Substitutions in a nanobody against universal stress protein F

The starting design is a 119-residue nanobody (VHH) modelled against universal stress protein F from Alphaproteobacteria.

Target sequence: MYKKILVPMALDHGISPHTLEIAKALSAEGAEIVALHVYEMPQGSVSAYLDKDVVAEGFRAARTLLREKVSGLEGVQAEIVKGHTARTVIDFATQNKFDCIVIGSHEPGVSDYFLGSTASRVVRHAPCAVHVHRGL

Starting nanobody: QVQLVESGGGLVQAGGSLRLSCGASGTTSNIFRMGWYRQASGKQRELVASITSRGTTKYADSVKGRFTISRDNAKNTVYLQMNSLKPEDTAVYYCKASSLRGNGAALYWGQGTQVTVSS

Numbering runs sequentially along each chain. The binder's CDR1 and CDR2 lie along a target helix, and its K58 forms salt bridges with the target's D51 and D53. CDR3 reaches from that helix to a neighbouring loop and strand. All structures and outcomes here are computed predictions, untested by experiment. Each step modifies the best design so far and is compared with it.

Problem 1. The binder's R33, in CDR1, rests against the target's V54. Is the R33Y variant predicted to be a stronger binder?

Solution. Yes, stronger, and R33Y is kept. Y33 still touches V54, and a neutral ring of this size may suit the greasy valine better than arginine does. The binder's R54 also gains a salt bridge with target E57 and contact with target R60.

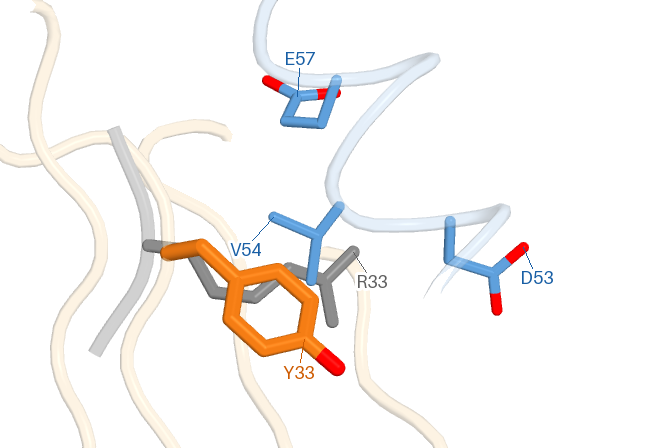
R33Y beside target D53, V54 and E57, with the old side chain gray, the new one orange and target residues blue. Dashes in these pictures mark polar contacts in a single prediction; the text goes by what most predictions agree on, which may be fewer bonds.

Problem 2. In CDR3, S98 grazes the target's V54, and L107 has no steady contact. Give a verdict on S98A+L107E: tighter, looser, or same predicted binding?

Solution. Tighter, and both substitutions carry forward. A98 still grazes V54, E107 just brushes target Y49 and L50, and binder R54 loses its contact with target R60. These contacts do not explain the gain.

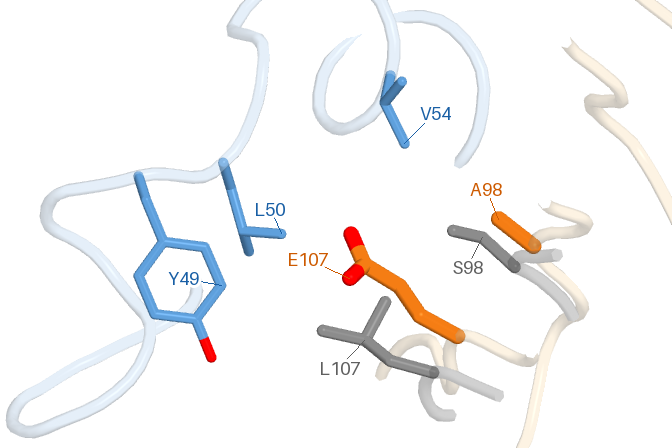
S98A and L107E with target Y49, L50 and V54.

Problem 3. In CDR3, L100 lies against target G58, A61 and A62, while R101 skims target D12 and A105 skims target Y39. Indicate whether L100F+R101W+A105I raises, lowers, or preserves predicted binding.

Solution. It raises it, and all three are kept. F100 adds target L11 and L65 to the leucine's contacts, I105 nestles against target Y39, V54 and V55, and W101 only skims D12. Binder N30 now meets target D12, and binder N103 meets target T85. Fuller burial of hydrophobic surface probably helps, though no single substitution can be credited.

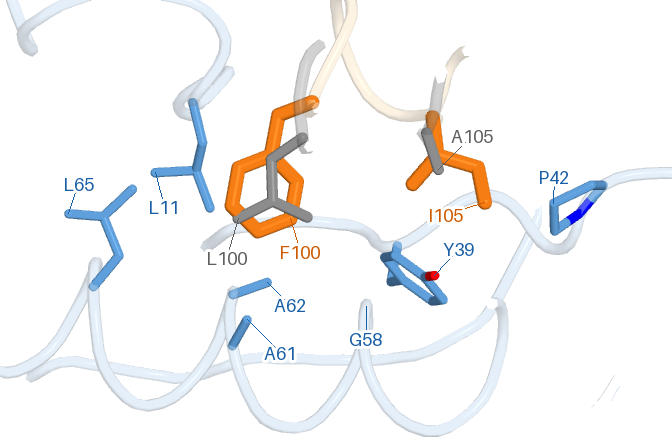
L100F and A105I among target L11, Y39, G58, A61, A62 and L65.

Problem 4. The binder's F32, in CDR1, covers target V54, E57, G58 and A61. Does F32D leave predicted binding intact?

Solution. No, it impairs it severely, and the variant has no reliable placement on the target. Aspartate probably fails to cover the flat helix face left by glycine and alanine, and it would bring negative charge near E57.

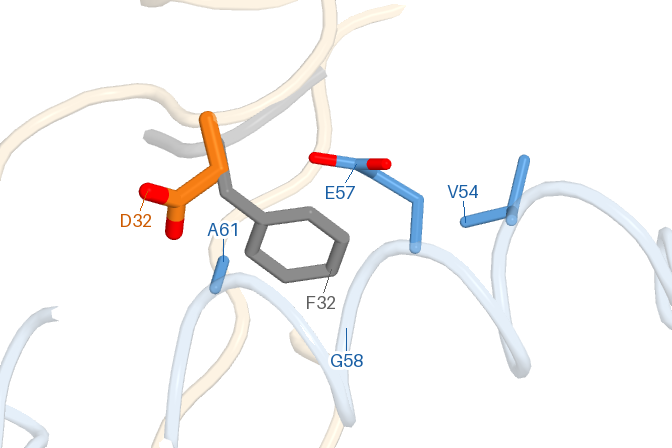
F32D laid onto the earlier design's pose, with target V54, E57, G58 and A61.

Problem 5. Binder S53, in CDR2, grazes target A61. N103, in CDR3, touches target H37, E40 and T85, hydrogen-bonds to the backbone of V38, and shares a backbone-to-backbone bond with E40. I105 contacts target Y39, V54 and V55. Is S53Y+N103L+I105V expected to bind more strongly?

Solution. No, it is far weaker. Y53 finds no steady partner, and V105 retains only Y39. L103 keeps E40 and T85 and adds target A10, but loses H37 and the V38 bond. Both the missing polar group and the shorter reach at 105 may matter.

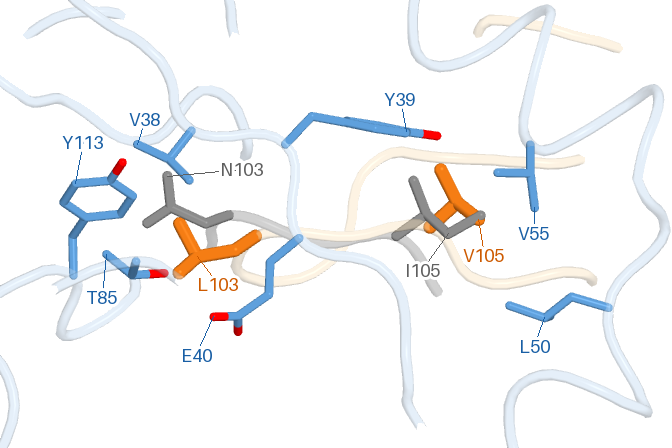
N103L and I105V near target V38, Y39, E40, V55 and T85.

Problem 6. Binder F100 sits among target L11, G58, A61, A62 and L65, and binder N103 bonds to target V38 and E40. Is predicted binding with F100K+N103I tighter, looser, or the same?

Solution. Much looser, with no trustworthy pose. Lysine would put a charge in a nonpolar patch, and isoleucine has no side-chain group for hydrogen bonding. Either could be responsible.

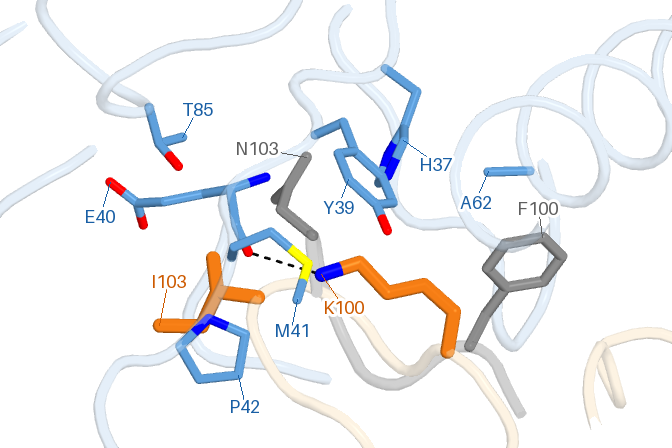
F100K and N103I with target H37, Y39, E40, A62 and T85.

Problem 7. Binder Y33 touches target V54, the backbone of G102 in CDR3 bonds to target D12, and N103 holds target V38 and E40. Indicate whether Y33T+G102N+N103L raises, lowers, or preserves modelled binding.

Solution. It lowers it sharply, and the complex is too uncertain to read contacts from. Plausible costs include the lost ring, the lost amide at 103 and the reduced backbone freedom at 102.

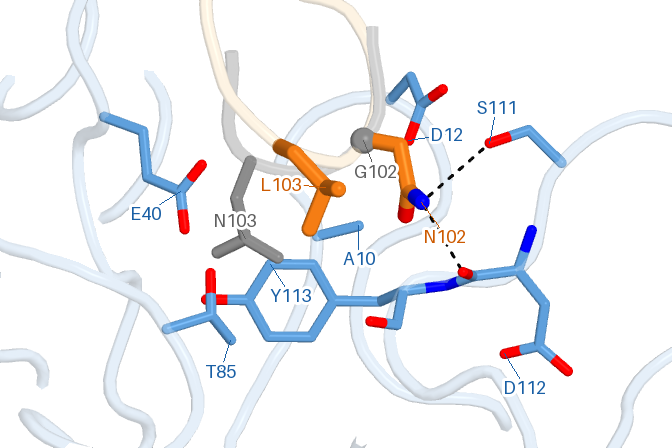
G102N and N103L near target A10, D12, E40 and T85.

Problem 8. Binder K58, in CDR2, now pairs with target D53, while Y33 meets target V54 and G102 bonds to target D12. Does Y33I+K58L+G102W leave predicted binding intact?

Solution. No, it greatly impairs it, and no dependable pose emerges. Leucine cannot form the salt bridge, and tryptophan may crowd a spot where the backbone approaches the target closely. Neither effect is separated from that of Y33I.

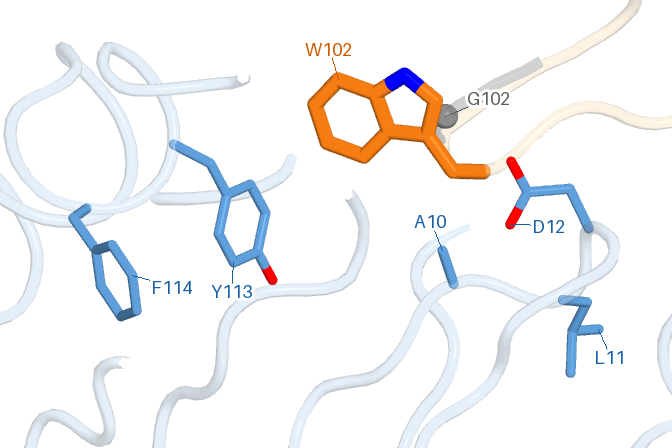
G102W with target A10, L11, D12, Y113 and F114.

Problem 9. Y33N+G102I alters the same binder contacts with target V54 and D12 but retains K58. Is this variant a stronger binder in the model?

Solution. No, it is much weaker and its placement is uncertain. Retaining K58 is not enough here. A small polar residue may cover V54 poorly, or branched isoleucine may distort the loop at 102.

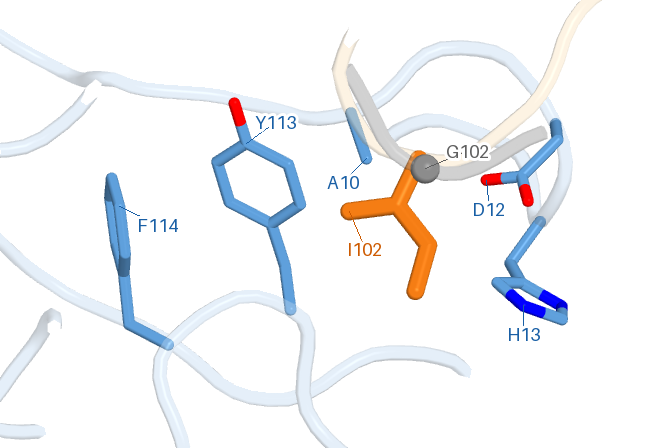
G102I beside target A10, D12, H13, Y113 and F114.

Problem 10. Binder N103 touches target H37, E40 and T85 and bonds to the backbones of V38 and E40. Give a verdict on N103A alone: tighter, looser, or same predicted binding?

Solution. Looser. A103 keeps its contact and backbone bond with E40 but loses H37, V38 and T85. This single substitution shows that the asparagine side chain contributes, probably by combining a close fit with a hydrogen bond to the strand.

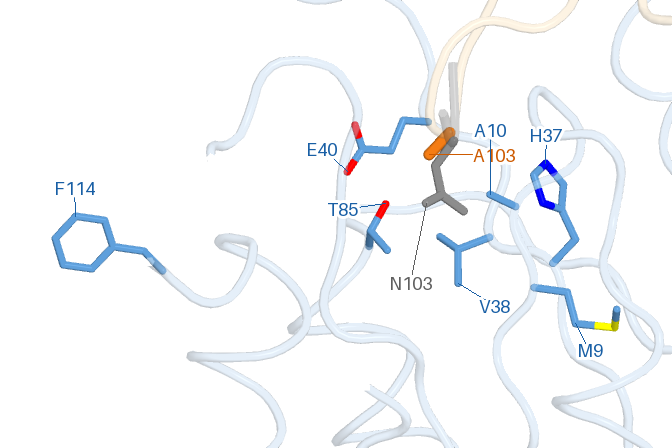
N103A with target H37, V38, E40 and T85.

Problem 11. In CDR1, N30 touches target D12, F32 covers the target helix from V54 to A61, and Y33 meets V54. Indicate whether N30L+F32D+Y33E raises, lowers, or preserves expected binding.

Solution. It lowers it drastically, leaving no credible pose. F32D is very damaging even alone, so little can be learned about the other two. Acids in place of both rings probably clash with an already acidic helix.

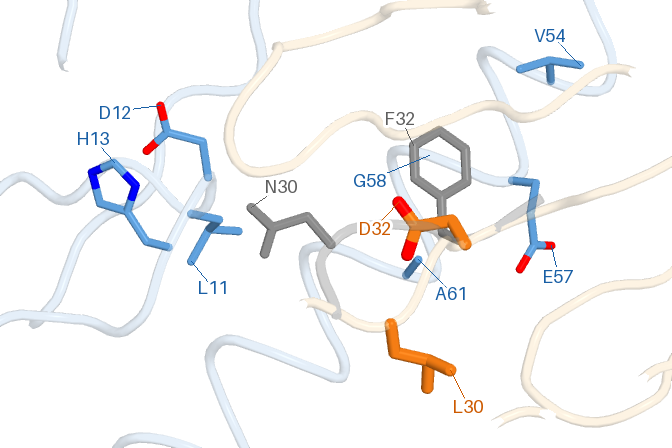
N30L and F32D laid onto the earlier design's pose, with target D12, V54, E57, G58 and A61.

Problem 12. Binder T52, in CDR2, rests on target E57, A98 grazes target V54, and N103 bonds to target V38 and E40. Does T52H+A98W+N103T leave computed binding intact?

Solution. No, it impairs it heavily, and the pose is unresolved. The larger residues at 52 and 98 may not fit, and threonine may fall short of V38.

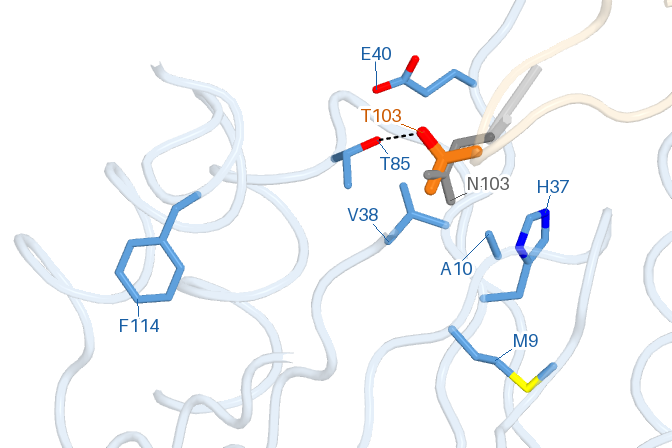
N103T among target H37, V38, E40 and T85.

Problem 13. Binder N30 touches target D12, N103 spans target H37, V38, E40 and T85, and I105 meets target Y39, V54 and V55. Is N30G+N103S+I105V a stronger predicted binder?

Solution. No, it is far weaker. G30 has no steady contact, and V105 again keeps only Y39. S103 holds E40 and hydrogen-bonds to T85 but misses H37 and V38. Shortening all three side chains apparently gives up more than the new bond returns.

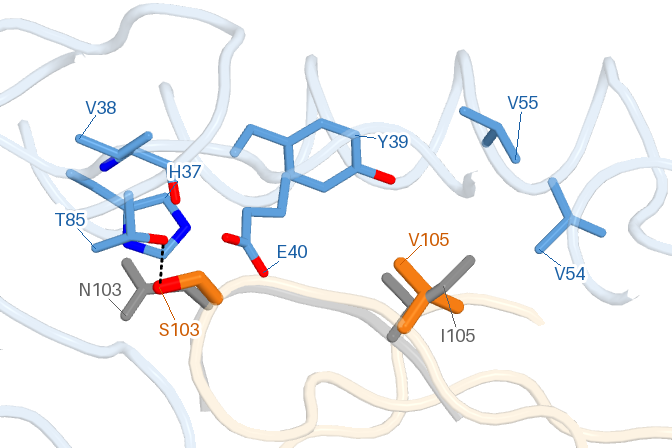
N103S and I105V with target H37, V38, Y39, E40, V54, V55 and T85.

Problem 14. In CDR1, T27 has no steady target contact and Y33 touches target V54. Give a verdict on T27N+Y33W: tighter, looser, or same modelled binding?

Solution. Much looser. N27 has no steady partner either and W33 still touches V54, yet binder N103 loses its bond to target V38 and binder I105 loses target V55. The larger ring may displace CDR3, although T27N cannot be ruled out.

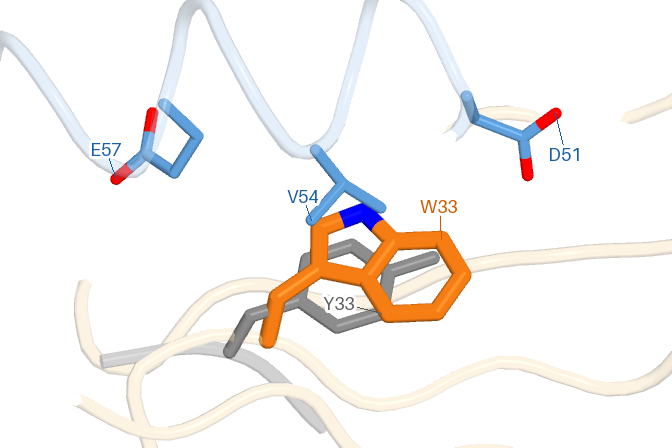
Y33W near target D51, V54 and E57.

Problem 15. Binder F100 reaches target L11, G58, A61, A62 and L65, and G104, also in CDR3, brushes target E40. Indicate whether F100I+G104P raises, lowers, or preserves predicted binding.

Solution. It lowers it greatly, and the pose shifts. I100 loses L11, while P104 presses on target E40 and P42. Binder W101 gains contact with target D12, and binder N103 gains a bond to the E40 backbone. However, binder N30 leaves D12, and binder Y37 and K96 lose their hydrogen bond and salt bridge to target D51. Rigid proline or the smaller residue at 100 may reseat the loop at the expense of the wider interface.

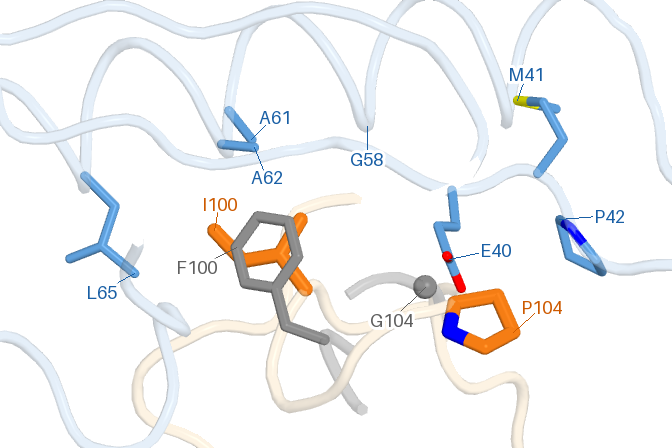
F100I and G104P with target E40, P42, G58, A61, A62 and L65.

The best design overall comes from step 3 and carries R33Y+S98A+L100F+R101W+A105I+L107E. It is predicted to bind far better than the start, with moderate confidence in the modelled interface.

Final nanobody: QVQLVESGGGLVQAGGSLRLSCGASGTTSNIFYMGWYRQASGKQRELVASITSRGTTKYADSVKGRFTISRDNAKNTVYLQMNSLKPEDTAVYYCKAASFWGNGIAEYWGQGTQVTVSS

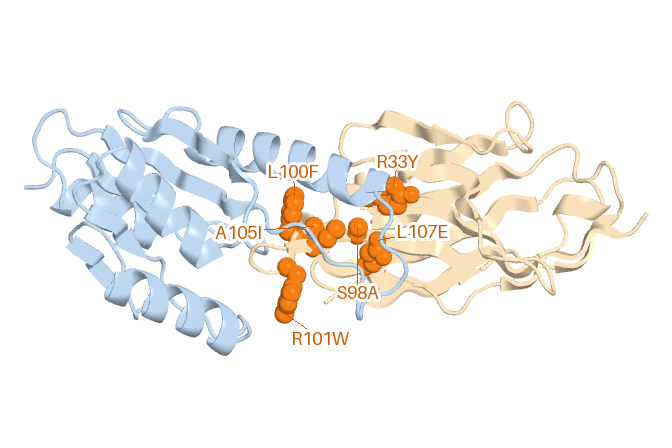
The final complex, with the target pale blue, the binder pale orange and side chains that differ from the start as orange spheres.

The predictions favor hydrophobic cover for the target's helix and its neighbours: phenylalanine at binder positions 32 and 100, tyrosine at 33, and isoleucine at 105 to bridge target Y39, V54 and V55. Around that core they favor polar partners, with binder N103 bonding to the backbone of target V38 and E40, binder G102 bonding to target D12, and binder Y37, K96 and K58 meeting target D51 and D53.

The clearest evidence is for Y33, F32 and N103, each changed alone, while the other preferences rest on combined substitutions or modelled contacts. The predictions argue against acid at binder position 32 and against giving up the asparagine at 103. More tentatively, they disfavor charge at 100, a shorter residue at 105, an oversized ring at 33, and replacing the glycines at 102 and 104.